A protein surface that mixes charged side chains with small hydrophobic ones poses a chemical problem: a binder gains by shielding the hydrophobic groups from water, but pays for any charge it buries without a partner. Here a nanobody faces such a surface on adenylate kinase from Hyphomicrobiales. Every structure below is a prediction, and every verdict on binding is calculated from the modelled interface rather than measured.

Target sequence: MRLVLLGAPGAGKGTQADAISKRYCVPHLSTGDILRAEVRSETKLGLAIRSTIDSGKLVPDDVIADVVAQRLLQGDAARGFILDGFPRSVPQARWLDGLLSDDRIDAVVELVVDEAVVLARVINRARLARENATDVRKDDDVETMRVRLEAYKVATLPLSAYYERQGLLHRIDGMMAVDRVTAEIFKAADATMRGRPVDAC

Starting nanobody: EVQLVESGGGLVQPGGSLRLSCAASGRTIEGFDTGWFRQAPGQEREFVALIQGGGGGTDYSDSAKGRFTISRDNAKNTVYLQMNSLKPEDTGVYFCAADNFWLEDEVYWGQGTQVTVSS

In silico complex, binder last:
């Protein structure tokens, strides 16, 4: 199973990624984790990325694509993966399609959210953290979440259209109960397997 | 780190124009999603406009569409908000924010610039 996961910050992607990873025996590959692992490995790409970051410069898109390509070549991704945070643009999506060639993306799942509900969830987590004398995460700041929700909207519209035109996009109501969201994801993903067996982990 | 400094605010009459600047230092913000948010006294901070990093798309609030334009000059490491046909309702402190989605960095905020629209 080769899956791209789309969803706003706070949509519960991590929970769903864990469930998908267990069902289809594929790794969850977040862009941030991929970049950090490449830097830690001290490969040619990792050293270039570290140098760029240390100088205060933006990591170029072609470098990010190379990092993703290197990660997808590793043995644990050979049978599939869940990509989270990449692609972020239509040019990156086209590049990914070319990289995968015959091992095409099977499905793109978009977790659709209500912004007001997401913001309410952030407010509640911050309140609970304060009541339990734990640190309030930066991700639980309402104003930070507003920025990230707007950024997500700008990025998602053309990318969703790209995958929808290919018949790969599955929009799932992310506001349902967690187990109902999981069931809908599995229904959509199982249909794309077209009778291919899901190996036991 | 990224530091953001807004400028270009001031007092303007209704129907007037202002151009806000968000100058970044410490890192280039070309790849950052950068936006403008505003806060009127006693109100919550609200979205105005955002430009996606890497030469991507833009988005505007309903109140900004058709009157405001966000743009970026990568050579100056600066994001602009051109505000035309200003109304008293546009009065508030305008904040610049930058978010680097790729590295999941902290969202960076400027200290704000005052815009006042009154006769």
């Amino acid at each position: 199973m080769r899956l791209v996961l789309l969803g706003a910050p706070g949509a519960g992607k991590g929970t769903q990624a864990d469930a998908i990873s267990k069902r289809y025996c594929v790794p969850h590959l977040s862009t941030g984790d991929i970049l950090r692992a490449e830097v830690r490995s001290e490969t040619k790409l990792g050293l270039a990325i570290r140098s760029t970051i240390d100088s205060g410069k933006l990591v170029p898109d072609d470098v990010i694509a190379d990092v993703v390509a290197q990660r997808l070549l590793q043995g644990d991704a050979a049978r599939g993966f869940i990509l989270d945070g990449f692609p972020r643009s239509v040019p990156q999506a086209r590049w990914l399609d070319g990289l995968l060639s015959d091992d095409r993306i099977d499905a793109v799942v978009e977790l659709v959210v209500d912004e007001a509900v997401v913001l309410a969830r952030v407010i509640n987590r911050a309140r609970l953290a304060r009541e339990n004398a734990t640190d309030v995460r930066k991700d639980d700041d309402v104003e930070t979440m507003r920025v990230r929700l707007e950024a997500y909207k700008v990025a998602t519209l053309p990318l969703s259209a790209y995958y929808e035109r290919q018949g790969l996009l599955h929009r799932i109501d992310g506001m349902m109960a967690v187990d109902r969201v999981t069931a809908e994801i599995f229904k959509a993903a199982d249909a794309t397997m077209r009778g291919r067996p899901v190996d036991a982990c | 780190e990224v530091q953001l400094v807004e400028s270009g605010g001031g007092l303007v009459q209704p129907g007037g124009s202002l151009r806000l600047s968000c100058a970044a230092s410490g890192r280039t913000i070309e790849g950052f999603d950068t936006g403008w948010f505003r806060q009127a006294p006693g109100q919550e901070r609200e979205f105005v406009a955002l430009i996606q990093g890497g030469g991507g798309g833009t988005d505007y609030s309903d109140s900004a569409k058709g009157r405001f334009t966000i743009s970026r000059d990568n050579a100056k490491n600066t994001v602009y908000l051109q505000m035309n046909s200003l109304k008293p309702e546009d009065t508030g402190v305008y904040f610049c924010a930058a978010d680097n989605f790729w590295l999941e960095d902290e969202v960076y905020w400027g200290q704000g610039t005052q815009v006042t629209v009154s006769s």

Residues are numbered sequentially along each chain, not by an antibody scheme. Each round mutates the working design, the best so far. This is initially the starting nanobody, which has no reliable placement on the target.

## Round 1: D99N

Problem: What happens when Asp99 in the binder's CDR3 loop loses its charge?

Solution: D99N ranks worse and is dropped. Neither version docks convincingly, so contacts offer no explanation.

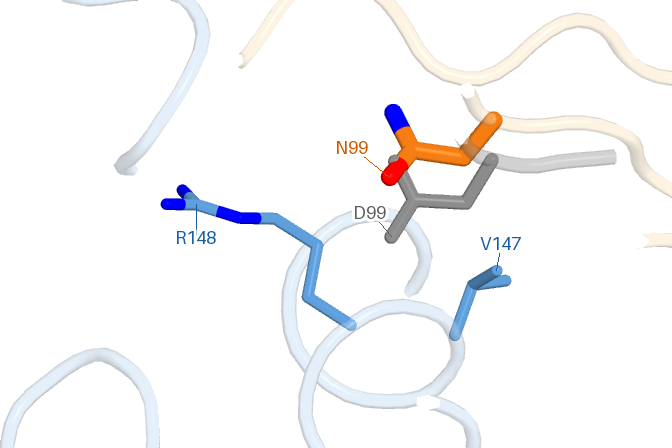
D99N near target Val147 and Arg148, with the old side chain gray, the new one orange and target residues blue. Here and below, any dashes link polar atoms that lie close in one sampled model; a bond that most other predictions lack is treated as absent in the text.

## Round 2: G31T/D33R/A97N

Problem: How do a threonine and a charge reversal in CDR1 fare alongside an asparagine in CDR3?

Solution: The combination is predicted to impair binding and is discarded. Placement stays uncertain, and no single mutation can be blamed.

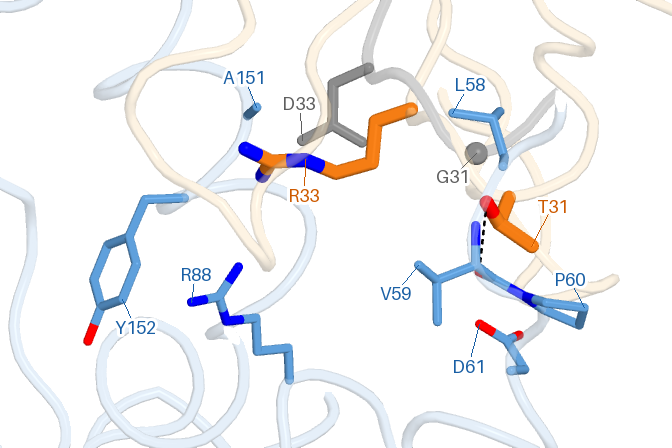
G31T/D33R with nearby target residues, including Leu58, Asp61 and Arg88.

## Round 3: G53D

Problem: Does CDR2 benefit from an acid in place of glycine?

Solution: Predicted affinity decreases, so Gly53 stays. Aspartate adds charge and restricts the backbone, but without a dependable pose the cause is unknown.

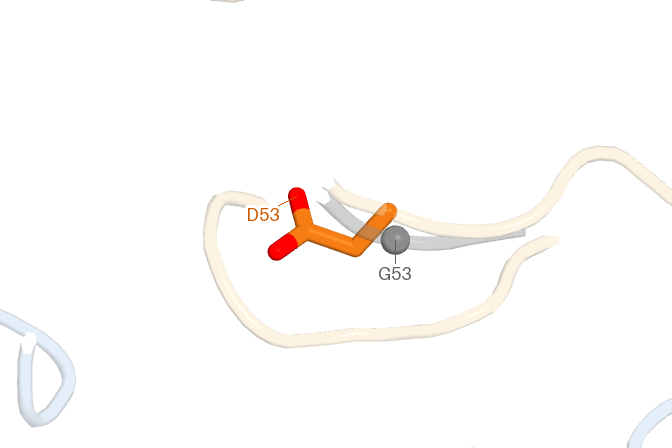
G53D, with no target residue close enough to draw.

## Round 4: E104Q

Problem: What if the binder's Glu104, in CDR3, keeps its shape but becomes neutral?

Solution: E104Q is expected to give a weaker binder and is set aside. The complex remains too uncertain to interpret.

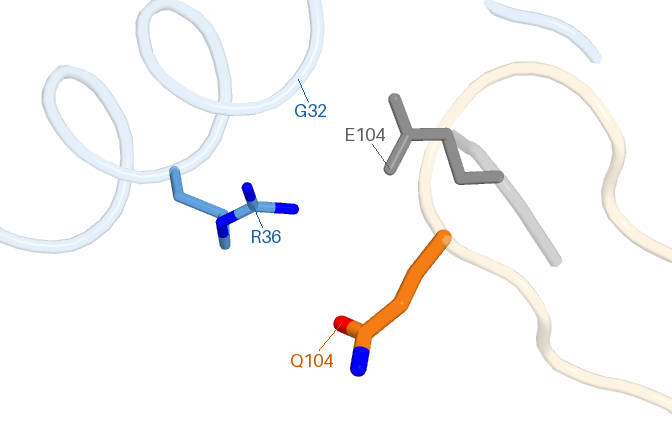
E104Q near target Gly32 and Arg36.

## Round 5: G31R

Problem: Does a long, positive side chain suit CDR1 position 31?

Solution: The mutant ranks worse, again with no trustworthy contacts. The binder keeps Gly31.

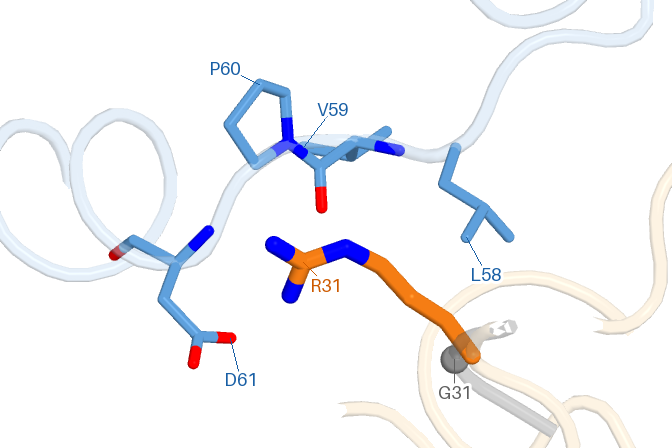
G31R beside target Leu58, Val59, Pro60 and Asp61.

## Round 6: D33L

Problem: What comes of making the binder's Asp33 hydrophobic?

Solution: Leucine is predicted to be harmful and is not kept. No clear binding mode emerges to show why.

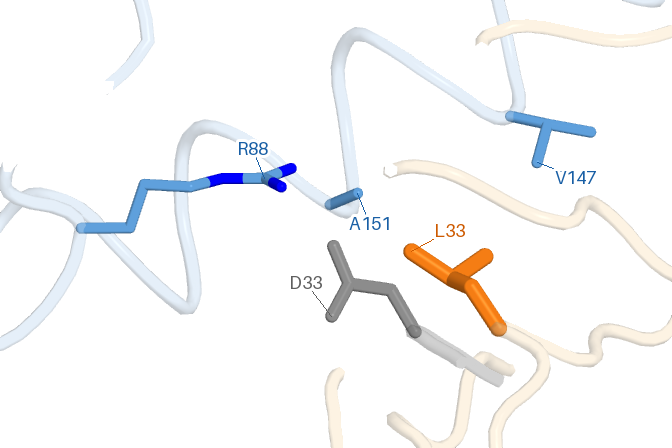
D33L near target Arg88, Val147 and Ala151.

## Round 7: V107Y

Problem: How does an aromatic ring fare in place of Val107 in CDR3?

Solution: Predicted affinity falls, with docking still unresolved. The starting sequence remains the working design.

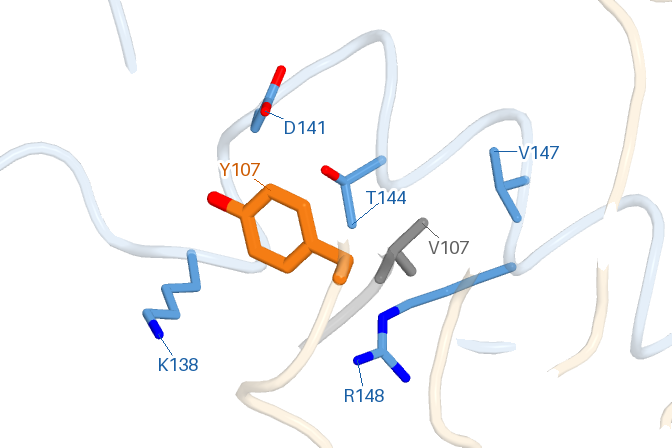
V107Y with target residues including Thr144, Val147 and Arg148.

## Round 8: D99W

Problem: What does a large aromatic side chain do at binder position 99?

Solution: D99W ranks better and becomes the working design. The nanobody now has a credible pose, with Trp99 resting against target Val147 and Ala151. These small helical residues offer a hydrophobic surface, which plausibly suits an indole ring better than the polar aspartate or asparagine.

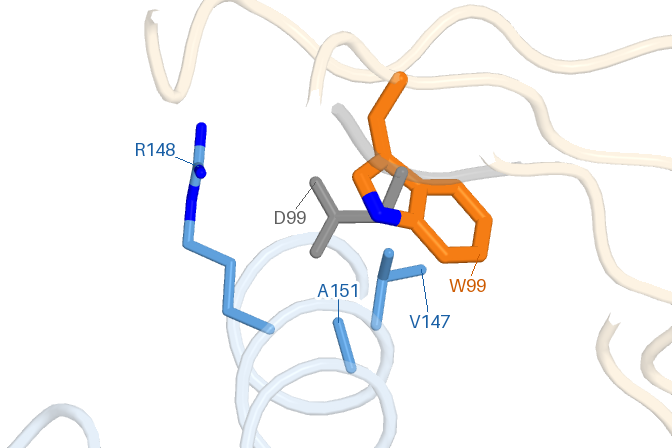
D99W beside target Val147, Arg148 and Ala151.

## Round 9: W102Y

Problem: What follows when Trp102 in CDR3 becomes a smaller ring with a hydroxyl?

Solution: W102Y is predicted to improve binding and is kept. Tryptophan lay against target Leu35, Ile64, Arg88 and Gln92. Tyrosine retains Ile64 and Arg88, trades Leu35 for Thr31, and hydrogen-bonds to Gln92, so it may better match this partly polar patch.

Target Arg88 also changes partners. It gains a salt bridge with binder Asp33, while losing one with Glu104 and a hydrogen bond to the Phe101 backbone.

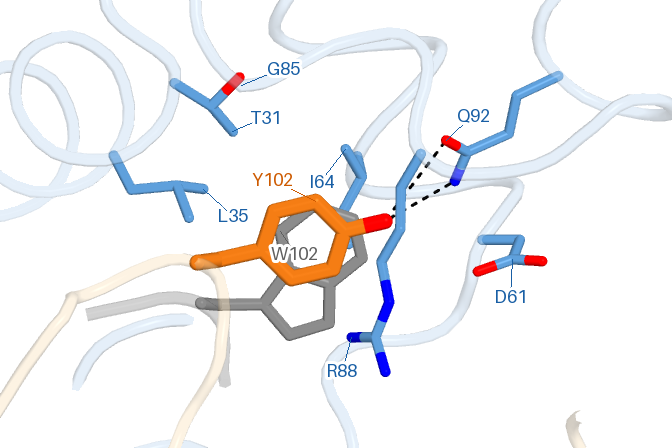
W102Y among target residues including Thr31, Leu35, Ile64, Arg88 and Gln92.

## Round 10: F101N

Problem: How does a small amide compare with the ring of Phe101 in CDR3?

Solution: F101N ranks far worse and is rejected. Phenylalanine leaned on target Arg88 and Ala155, whereas the asparagine mutant has no reliable pose. A broad ring can cover an arginine's flat guanidinium and hydrocarbon stem, so the mutation probably removes an anchor.

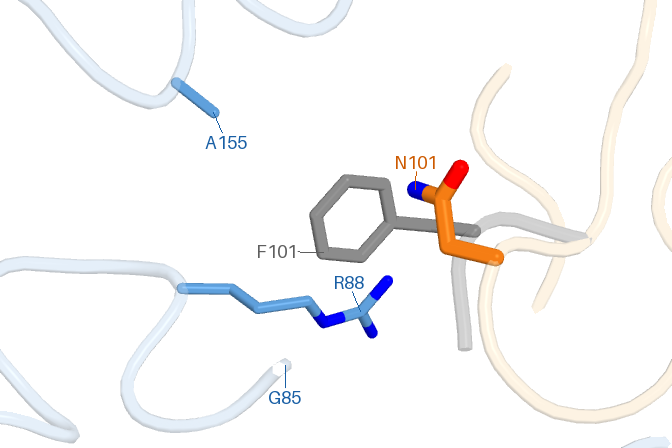
F101N near target Gly85, Arg88 and Ala155.

## Round 11: T28S

Problem: What changes when Thr28 in CDR1 loses its methyl group?

Solution: T28S is predicted to be harmless but no real gain, so threonine stays. Threonine only grazed target Ser55, Gly56 and Lys57. Serine contacts Lys57 and forms a main-chain hydrogen bond with Gly56, while binder Phe101 reaches target Ala151. Added contacts evidently need not raise the ranking.

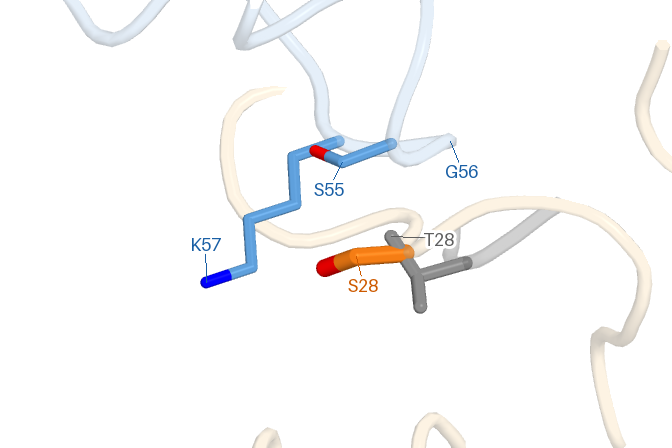
T28S beside target Ser55, Gly56 and Lys57.

## Round 12: G53A

Problem: What does adding a methyl group do at CDR2 position 53?

Solution: Predicted affinity increases, and Ala53 joins the working design. Glycine brushed target Arg88 and alanine only brushes Leu58, which explains little.

Elsewhere, binder Phe101 gains contact with target Val147 and Arg148, and binder Asp105 forms a salt bridge with Arg148. The binder's Asp33, Arg27 and Leu50 lose their interactions with target Arg88, Gly56 and Ala151, respectively. Alanine may act indirectly, steadying the loop without the charge that aspartate brought.

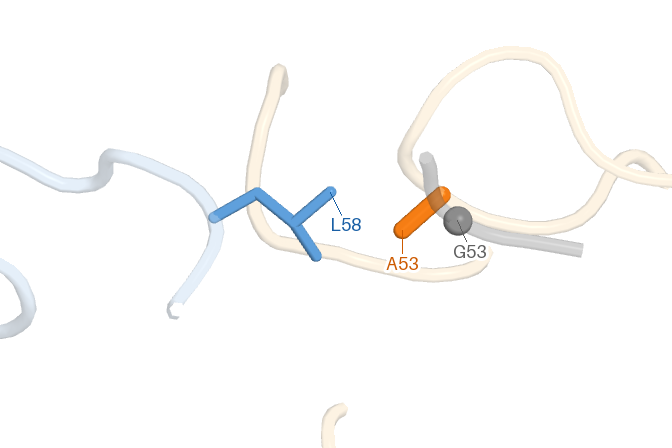
G53A near target Leu58.

## Round 13: Q52N

Problem: What if Gln52 in CDR2 is shortened by one methylene?

Solution: The mutant is expected to be a much weaker binder and is discarded. Glutamine lay against target Val154, and with asparagine the whole placement becomes uncertain. Reach may matter, since both carry the same amide.

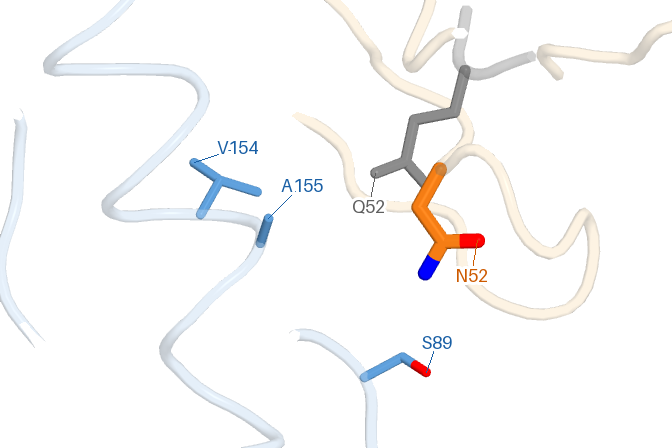
Q52N near target Ser89, Val154 and Ala155.

## Round 14: T28S/Q52N/L103F

Problem: How do these two shortened side chains behave together with a larger one in CDR3?

Solution: The trio ranks far worse and is dropped. Binder Phe103 extends leucine's contact with target Ile53 to Leu35 and Arg36. Ser28 hydrogen-bonds to the target's Ser55 backbone, where threonine bonded to both Ser55 and Gly56. Binder Phe101 shifts from target Val147 and Arg148 to Arg88, and binder Val107 leaves Val147.

Q52N is the likeliest culprit given its result alone, although Asn52 still touches target Val154 here, so lost reach cannot be the whole story. The effect of L103F is not isolated.

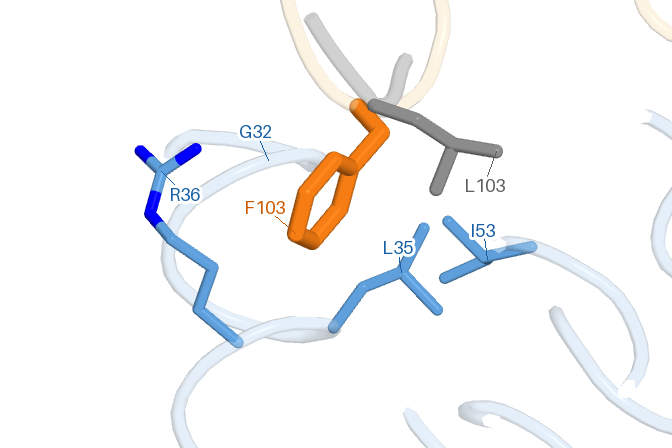
L103F among target Gly32, Leu35, Arg36 and Ile53.

## Round 15: D33N/G57L/W99L

Problem: What results from neutralizing CDR1 position 33 and placing leucines in CDR2 and CDR3?

Solution: The set is predicted to be helpful and is carried forward. Binder Leu99 keeps tryptophan's contact with target Val147 and exchanges Ala151 for Arg148. Asn33 now meets Ala151, and Leu57 skims target Val154 and Pro158, where neither old residue had a lasting contact.

Binder Arg27 gains a hydrogen bond to the target's Asp54 backbone. Thr28 settles against target Gly56 and Lys57 but loses its bond to Gly56, and Phe101 leaves Val147 and Arg148. Shedding an unpaired charge while keeping the helix covered could explain the gain, but credit belongs to the set.

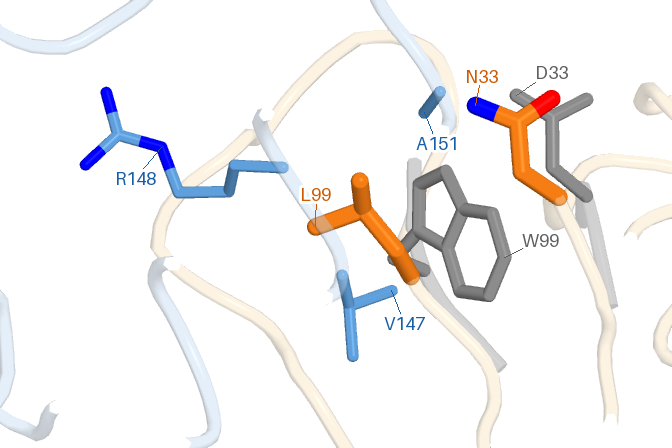
W99L/D33N beside target Val147, Arg148 and Ala151.

## Round 16: T28S

Problem: Does serine at binder position 28 behave differently in this background?

Solution: Predicted affinity is essentially unchanged, and Thr28 remains. Both residues form a main-chain hydrogen bond with target Ser55 and touch Gly56 and Lys57, suggesting that the methyl matters little. A new contact between binder Glu30 and target Leu58 brings no evident benefit.

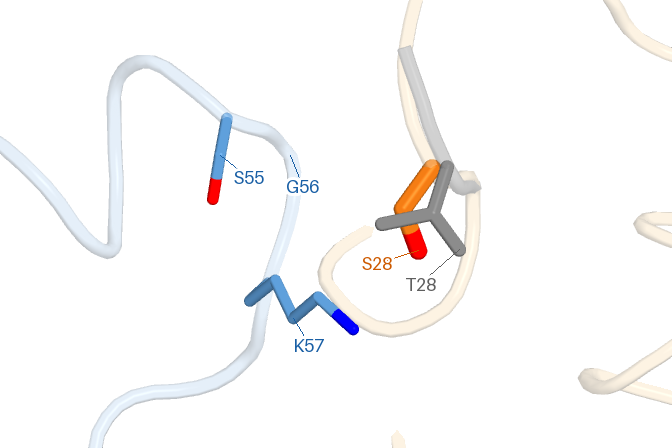
T28S alongside target Ser55, Gly56 and Lys57.

## What the target favors

The best design is that of round 15, carrying D33N/G53A/G57L/D99L/W102Y. It ranks far better than the start, and its interface is predicted with confidence.

Final sequence: EVQLVESGGGLVQPGGSLRLSCAASGRTIEGFNTGWFRQAPGQEREFVALIQAGGGLTDYSDSAKGRFTISRDNAKNTVYLQMNSLKPEDTGVYFCAALNFYLEDEVYWGQGTQVTVSS

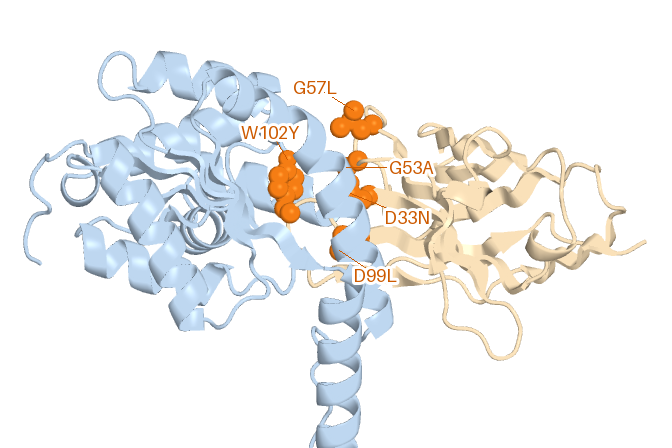
The final complex, with the target pale blue, the binder pale orange and side chains that differ from the start as orange spheres.

The predictions favor hydrophobic cover for the target helix around Val147, Ala151 and Val154. Binder Leu99, Ala97 and Leu50 supply it, assisted by neutral Asn33 and the framework rings of Phe37, Phe47 and Trp109. Complementary charges surround this patch: binder Glu44 pairs with target Arg146, Arg45 with Glu143, and Glu104 with Arg88 and Arg148. Binder Asp59 sits near the like-charged target Glu150, an untested possible liability.

Aromatic residues are favored at binder positions 101 and 102. In the final model, Phe101 covers target Leu58 and Arg88, while Tyr102 has moved to Ile53, Leu58 and Val59, hydrogen-bonding to the Val59 backbone. In CDR1, Arg27, Thr28 and Gly31 hydrogen-bond to the target backbone from Ile53 to Gly56, with serine serving equally at position 28.

The predictions also favor Gln52 and a small Ala53 in the binder. They argue against small polar residues at position 99 and, most strongly, against asparagine at 52 or 101.